# Designing a nanobody against a Prevotella Fic family protein

Target, a Fic family protein from Prevotella: MMPTSNHQQKEVLTALLTGERHIQKLMNVCGYKDRDSFRKSVLNVMIEKEWVTMTLPDKPKSKSQRYVITEKDKKEI

Starting nanobody, numbered sequentially along the chain: QVQLQESGGGLVQPGGSLRLSCAASGRLSSNYFMSWFRQAPGKEREFVAVARRRGGAQFYADSVQGRFTVSRDDAKNTVYLQMNSLKPEDTAVYYCAILETDPGYGSGLYWGQGTQVTVSS

Predicted structure:
Amino acid sequence: MMPTSNHQQKEVLTALLTGERHIQKLMNVCGYKDRDSFRKSVLNVMIEKEWVTMTLPDKPKSKSQRYVITEKDKKEI
Amino acid sequence: QVQLQESGGGLVQPGGSLRLSCAASGRLSSNYFMSWFRQAPGKEREFVAVARRRGGAQFYADSVQGRFTVSRDDAKNTVYLQMNSLKPEDTAVYYCAILETDPGYGSGLYWGQGTQVTVSS
């Protein structure tokens, strides 16, 4: 059993366990002020790990964009 | 539409163990998370543990790491919380939650009624 050791990743996952969230909510729980820094350091890493996915993947900058915790196991094709 | 029923709470001495169960009934999508939260009197509800589907990663609040273990039986739509080395600060109502993660649909968050855990000398 391998918990994430990154506190910010835990905060993001915890926030998403009660529903989809805007990026601003995720930044707030992690104490980030700079959106681009948050995307690079926390959010994009979690999306690459397939822990988080976008509701509107074709519109990454949309004001309607939400982030959702995901259960996808990789490569079940 | 989904109903959750927790069981297994009770009174236990410090250092003791309890195992909580939460059974889900009703129709669930193929993508959902089963989690445990708890709420002590006068405090905000806090995350305890989450079990991802089918051997996915599990993670825990720092305050319970190493003492609690979450597991799922997906055939029974049931999540368990094994609580060991219990401390008085673990006293709370424990809630099971299911989050359905279907992005094209409204929120699918479901809560159980809660089960009381009391750890006292």
């Amino acid at each position: 059993m391998m918990p994430t050791s990154n506190h910010q990743q835990k905060e993001v996952l915890t926030a998403l366990l009660t529903g989809e969230r805007h990026i601003q909510k995720l930044m707030n729980v992690c104490g980030y002020k700079d959106r681009d820094s948050f995307r690079k350091s926390v959010l994009n890493v979690m999306i690459e790990k397939e822990w988080v996915t976008m509701t509107l993947p074709d519109k990454p900058k949309s004001k309607s964009q939400r982030y959702v915790i995901t259960e996808k196991d990789k490569k079940e094709i | 539409q989904v109903q959750l029923q927790e069981s297994g709470g009770g009174l236990v001495q410090p250092g003791g163990s309890l195992r909580l169960s939460c059974a889900a009934s009703g129709r669930l999508s193929s993508n959902y998370f089963m989690s445990w939260f708890r709420q002590a009197p006068g405090k905000e509800r806090e995350f305890v543990a989450v079990a991802r589907r089918r051997g996915g990663a599990q993670f825990y609040a720092d305050s319970v790491q190493g003492r609690f273990t979450v597991s799922r039986d997906d055939a029974k739509n049931t999540v368990y919380l094994q609580m060991n080395s219990l401390k008085p600060e673990d006293t709370a109502v424990y809630y099971c939650a299911i989050l359905e993660t279907d992005p094209g649909y409204g929120s699918g968050l479901y809560w159980g009624q809660g089960t009381q855990v009391t750890v006292s000398s």

All structures and binding outcomes here are computed predictions, with no measurements behind them.

## 1. Arg52 to Asn

Problem: Is predicted binding stronger or weaker with the binder's Arg52 changed to Asn?

Solution: Much weaker. Arg52, in CDR2, hydrogen-bonds to the backbone of target Thr70 and packs against Glu71. With Asn, the binder has no reliable modelled position. The shorter, neutral side chain probably cannot reach as far or complement this acidic loop.

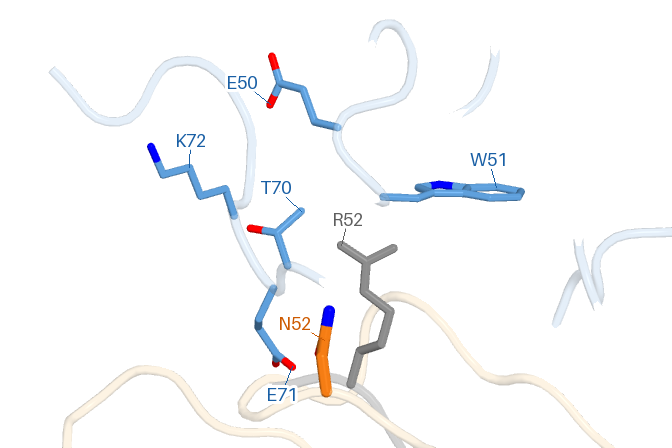
Arg52 to Asn, overlaid on the earlier pose near Thr70 and Glu71, with the old side chain gray, the new one orange and target residues blue. Here and below, any dashes link polar atoms that lie close in one sampled model; some don't hold up in repeat predictions, and the text doesn't count them.

## 2. Arg53 to Gly and Leu99 to Asn

Problem: Is a binder with Arg53 to Gly and Leu99 to Asn a predicted downgrade from the best design so far?

Solution: Yes, a large one. Arg53, in CDR2, rests against target Glu71 and hydrogen-bonds to it through its own backbone, while Leu99, in CDR3, packs against target Leu17. The variant docks unconvincingly. Losing a positive side chain or putting a polar one against leucine could each be responsible.

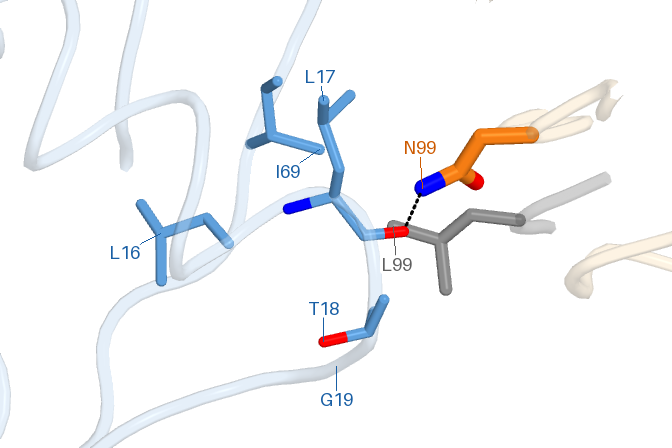
Leu99 to Asn near target Leu17, Thr18 and Ile69.

## 3. Arg53 to Gln

Problem: If the binder carries Arg53 to Gln, does its predicted binding get stronger?

Solution: No, it weakens, and the docking becomes uncertain. Gln could in principle keep the backbone hydrogen bond to target Glu71, so the loss suggests that arginine's charge or length matters too.

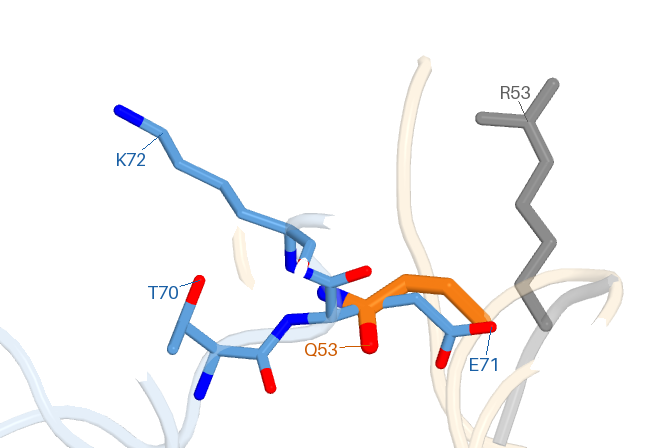
Arg53 to Gln, overlaid on the earlier pose near target Glu71.

## 4. Phe33 to Leu and Thr101 to Phe

Problem: Do Phe33 to Leu and Thr101 to Phe together help or hurt predicted binding?

Solution: They hurt badly. Phe33, in CDR1, contacts target Leu17, Ile69, Thr70 and Glu71. Thr101, in CDR3, lies against the strand residues Val68 and Ile69. No dependable complex emerges. Leu may underfill one site or Phe may crowd the other, and this step cannot separate the two.

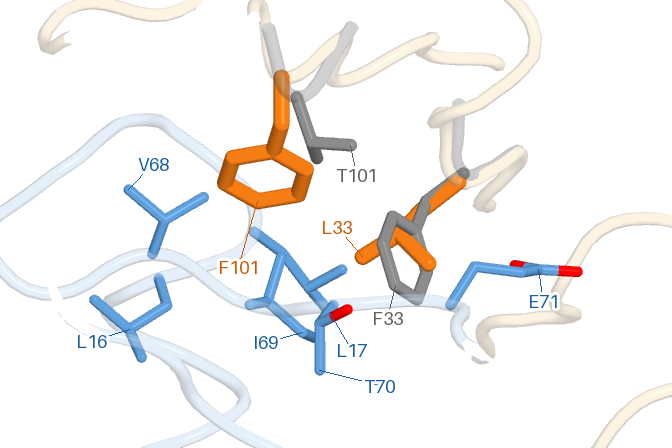
Phe33 to Leu and Thr101 to Phe, overlaid on the earlier pose near target Leu17, Val68 and Ile69.

## 5. Phe33 to Ala

Problem: Does Phe33 to Ala affect how the binder is predicted to bind?

Solution: It seems to: binding weakens sharply, and the model cannot place the binder with confidence. The ring spans target Leu17 on the helix and Ile69 on the strand, and a methyl group likely leaves that nonpolar surface uncovered.

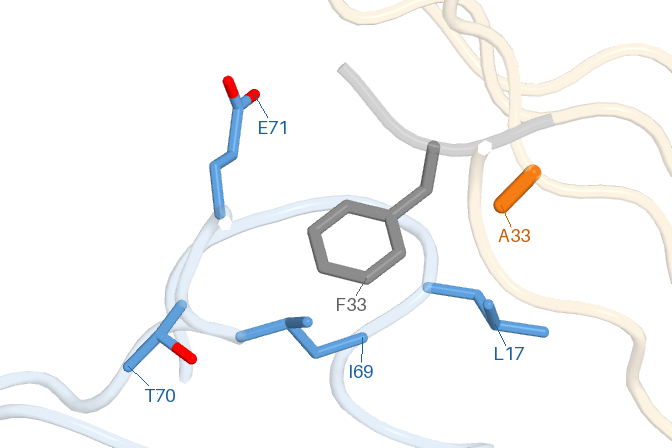
Phe33 to Ala near target Leu17, Ile69, Thr70 and Glu71.

## 6. Arg52 to Thr and Arg54 to Lys

Problem: Which word fits predicted binding after Arg52 to Thr and Arg54 to Lys, stronger or weaker?

Solution: Weaker, by a wide margin. Arg52 holds target Thr70 and Glu71, and its CDR2 neighbour Arg54 forms a salt bridge with target Asp73. The variant finds no clear fit. Since Lys keeps the charge, and step 1 also suffered without Arg52, Thr is the likelier cause, though it is not tested alone.

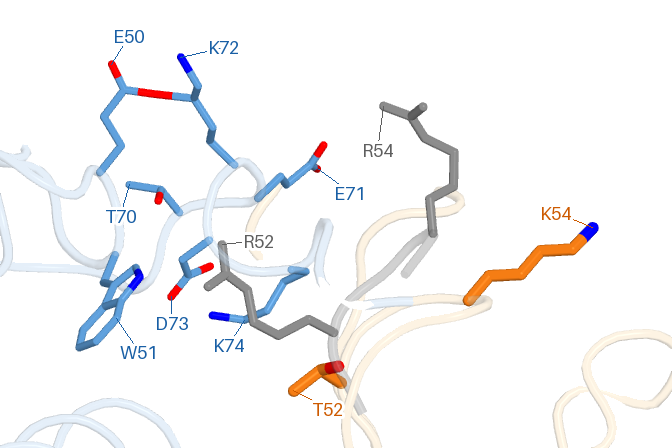
Arg52 to Thr and Arg54 to Lys near target Thr70, Glu71 and Asp73.

## 7. Tyr32 to Lys and Phe33 to His

Problem: Should the variant with Tyr32 to Lys and Phe33 to His count as a predicted downgrade?

Solution: Yes, a steep one, with no trustworthy pose. Tyr32, in CDR1, only grazes target Glu71, whereas Phe33 is central. His keeps a ring but is smaller and more polar, which may suit target Leu17 and Ile69 poorly. Lys could also contribute.

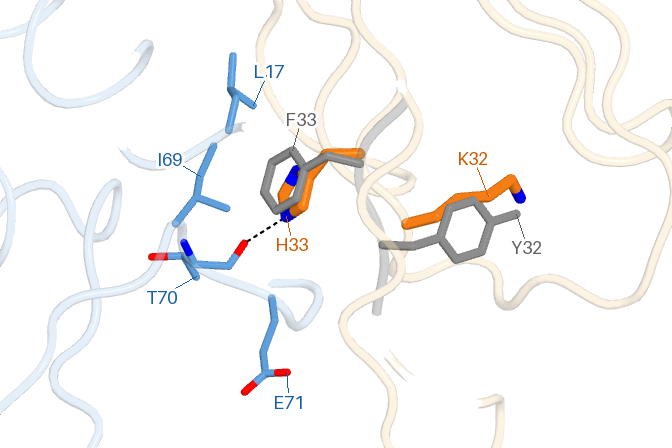
Tyr32 to Lys and Phe33 to His near target Leu17, Ile69 and Glu71.

## 8. Tyr32 to His and Leu99 to Phe

Problem: With Tyr32 to His and Leu99 to Phe, is the binder expected to bind more strongly?

Solution: Yes. His32, like Tyr, just brushes target Glu71. Where Leu99 met only target Leu17, Phe99 also reaches Thr18, Gly19, Val68 and Ile69. Elsewhere, binder Ser107 gains contact with target Glu20, and binder Thr101 loses Ile69. The larger ring plausibly fills the space between helix and strand, although the mutations are not separated. Both carry forward in the best design so far.

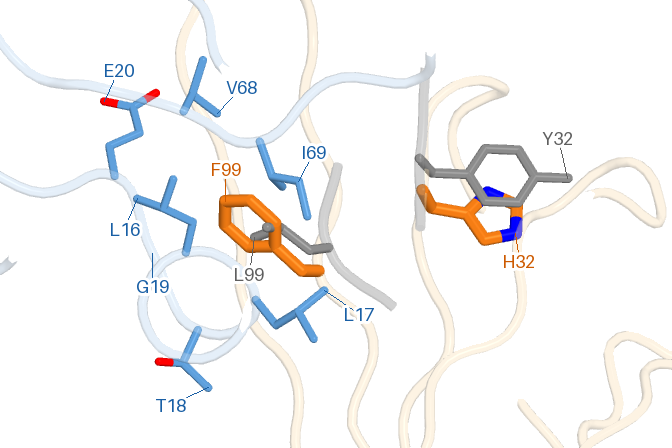
Tyr32 to His and Leu99 to Phe near target Leu17, Thr18, Val68 and Ile69.

## 9. Phe33 to Ala and Phe99 to Asn

Problem: Does pairing Phe33 to Ala with Phe99 to Asn help or hurt in the prediction?

Solution: It hurts greatly, leaving the binder's placement unresolved. Both rings cover target Leu17 and Ile69, so the pair presumably strips much of the nonpolar core. Ala33 was already costly alone in step 5, so Asn99's share is unknown.

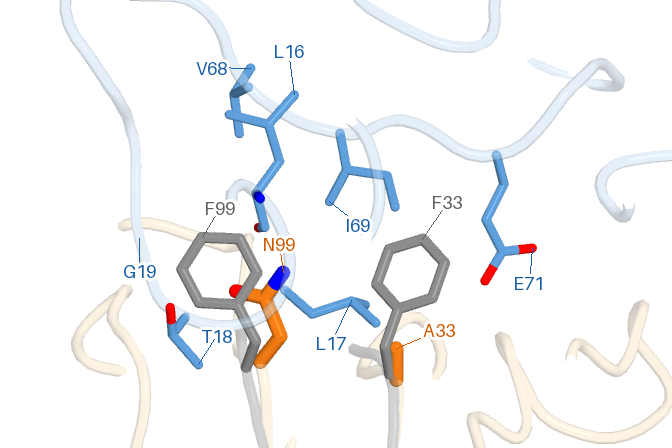
Phe33 to Ala and Phe99 to Asn, overlaid on the earlier pose near target Leu17 and Ile69.

## 10. Val50 to Leu and Arg53 to His

Problem: Do Val50 to Leu and Arg53 to His change the binder's predicted binding?

Solution: They seem to: it falls steeply, and no credible docking remains. Val50, in CDR2, touches target Leu17, and Arg53 now forms a salt bridge with target Glu71. Leu may be too bulky, or the mostly neutral His may fail to replace that charge pair.

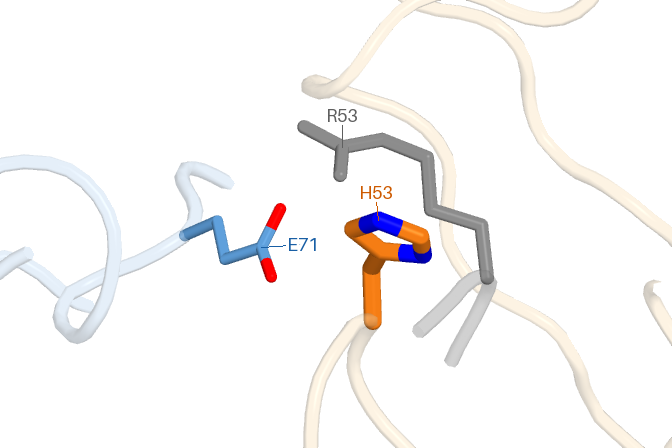
Arg53 to His near target Glu71.

## 11. Thr101 to Ile and Leu109 to Asn

Problem: Stronger or weaker: what is predicted for Thr101 to Ile with Leu109 to Asn?

Solution: Far weaker. These CDR3 residues pack against target Val68 and Thr18 respectively, and the variant has no settled pose. Ile adds bulk and removes a hydroxyl, while Asn makes a nonpolar contact polar. Either could be the trouble.

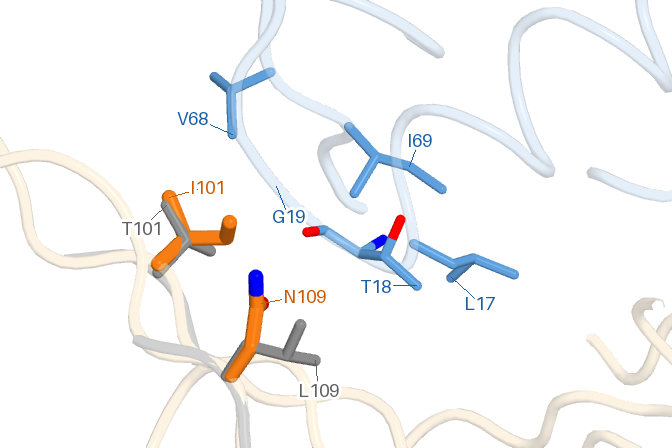
Thr101 to Ile and Leu109 to Asn, overlaid on the earlier pose near target Thr18 and Val68.

## 12. Asp102 to Arg

Problem: Is Asp102 to Arg a predicted downgrade from the best design so far?

Solution: No, an upgrade, and it is kept. This CDR3 position makes no consistent contact with the target as either Asp or Arg, so the contacts do not explain the gain from reversing its charge.

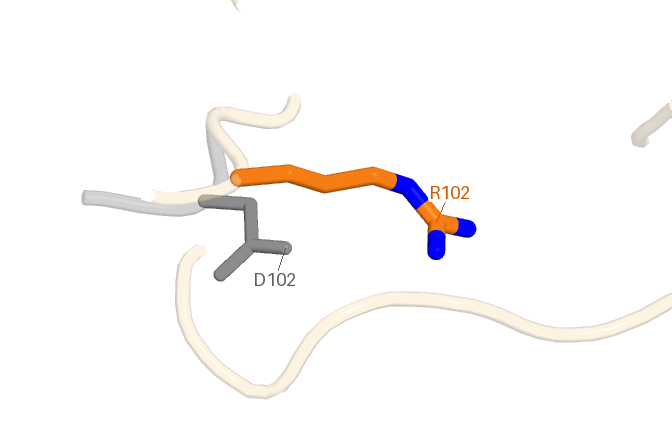
Asp102 to Arg, with no target residue close enough to be drawn.

## 13. Ser107 to Ala

Problem: Would Ser107 to Ala strengthen the binder's modelled binding?

Solution: No, it weakens instead. Both residues sit against target Glu20 from CDR3, so the contacts show no obvious loss. Serine's hydroxyl may simply be a better neighbour for a carboxylate than alanine's methyl group.

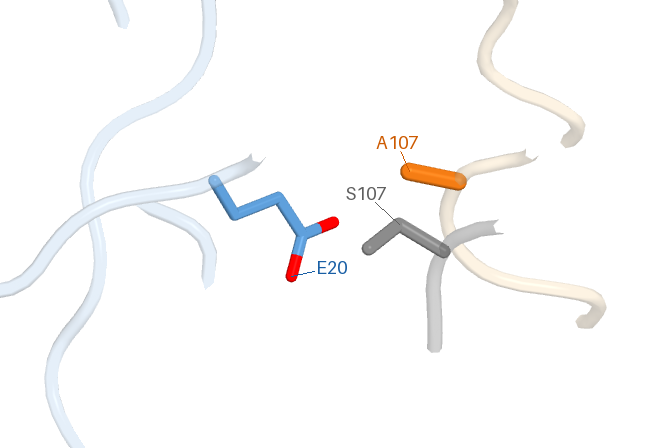
Ser107 to Ala near target Glu20.

## 14. Leu109 to Val

Problem: Does Leu109 to Val help or hurt predicted binding?

Solution: It hurts severely. Leu109 packs against target Thr18, and with Val the arrangement of the complex is in doubt. Val is nonpolar too, but shorter and branched nearer the backbone, so reach and shape appear to matter.

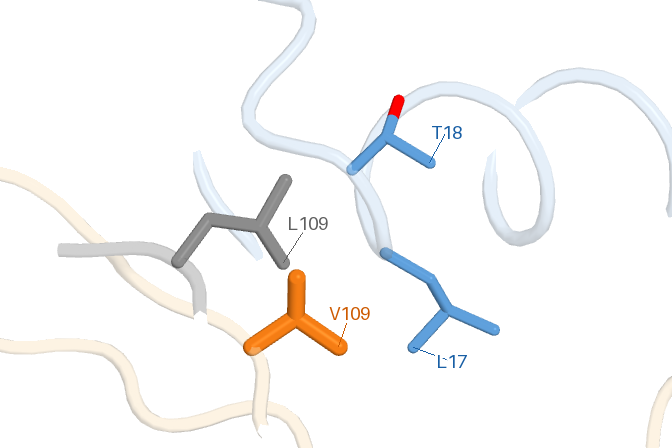
Leu109 to Val near target Leu17 and Thr18.

## 15. Arg53 to Trp

Problem: Does Arg53 to Trp have any effect on computed binding?

Solution: It seems to: binding drops heavily, without a convincing pose. Arg53 has no stable target contact in the best design so far, so direct contacts do not explain this. Every replacement tried here removes a full positive charge near target Glu71, which may be the common thread.

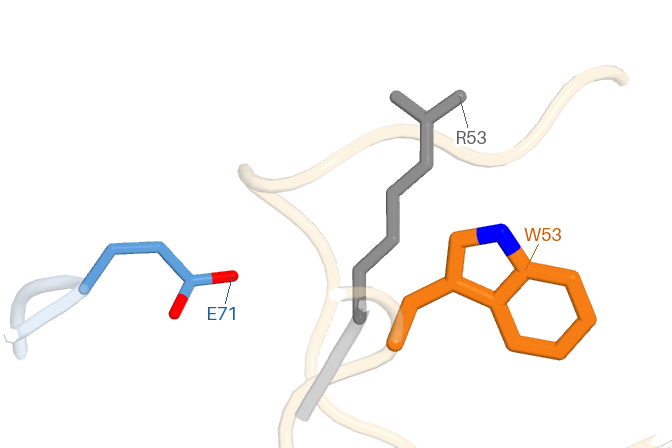
Arg53 to Trp, overlaid on the earlier pose near target Glu71.

## 16. Asn31 to Gly and Thr101 to Ser

Problem: Is binding predicted to be stronger or weaker with Asn31 to Gly and Thr101 to Ser?

Solution: Stronger, and both are kept. Position 31, in CDR1, skims target Glu71 before and after. Thr101 packed against target Val68, whereas Ser101 hydrogen-bonds to the backbone of Ile69. Binder Pro103 gains contacts with target Thr53 and Val68, and the backbone of binder Ser107 gains a hydrogen bond to target Glu20. The smaller Ser may let CDR3 settle closer, but Gly31 could share the credit.

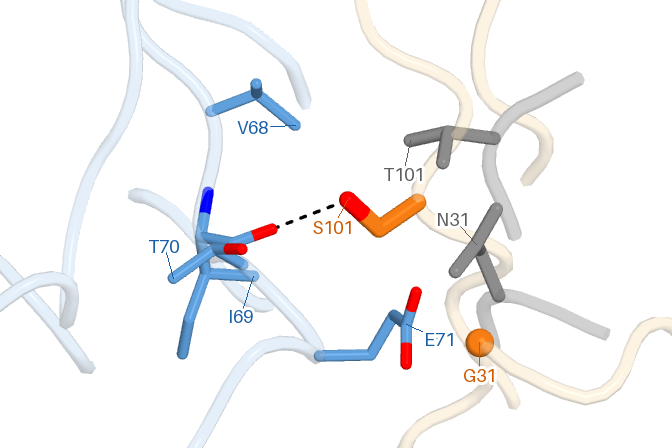
Asn31 to Gly and Thr101 to Ser near target Val68, Ile69 and Glu71.

## The resulting design

The best design overall comes from step 16 and carries Gly31, His32, Phe99, Ser101 and Arg102. It is predicted to bind far better than the start, with moderate confidence in its interface.

Final sequence: QVQLQESGGGLVQPGGSLRLSCAASGRLSSGHFMSWFRQAPGKEREFVAVARRRGGAQFYADSVQGRFTVSRDDAKNTVYLQMNSLKPEDTAVYYCAIFESRPGYGSGLYWGQGTQVTVSS

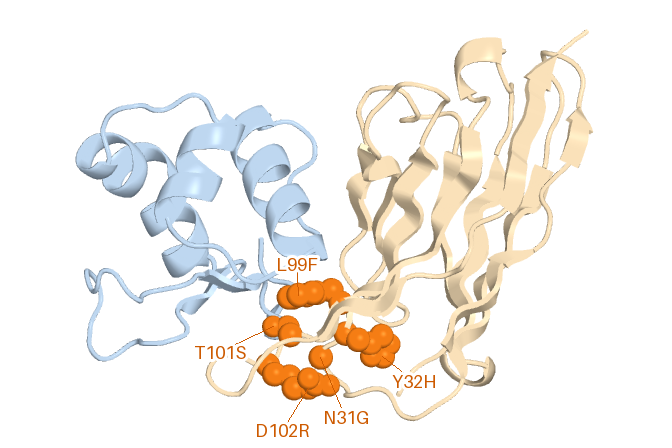
The whole final complex, with the target pale blue, the binder pale orange and side chains that differ from the start as orange spheres.

## What this target wants

The predictions favor a nonpolar core over target Leu17, Thr18 and Ile69. The binder supplies it with Phe at 33 and 99 and Leu at 109, supported by Val50 and the framework residues Phe37, Phe47 and Trp111.

Around that core, they favor Arg at binder positions 52 and 53, which finish in salt bridges with target Asp73 and Glu71 respectively. Ser suits binder positions 101 and 107, hydrogen-bonding to the target's Ile69 backbone and Glu20, while binder Asp62 pairs with target Lys10. Arg is preferred to Asp at 102 for reasons the contacts do not reveal.

The predictions argue against shrinking Phe33 or Leu109, replacing Arg52 or Arg53, and removing Ser107's hydroxyl. Polar residues in the core and extra bulk at 50 or 101 also look unfavorable, though those changes appear only alongside other mutations.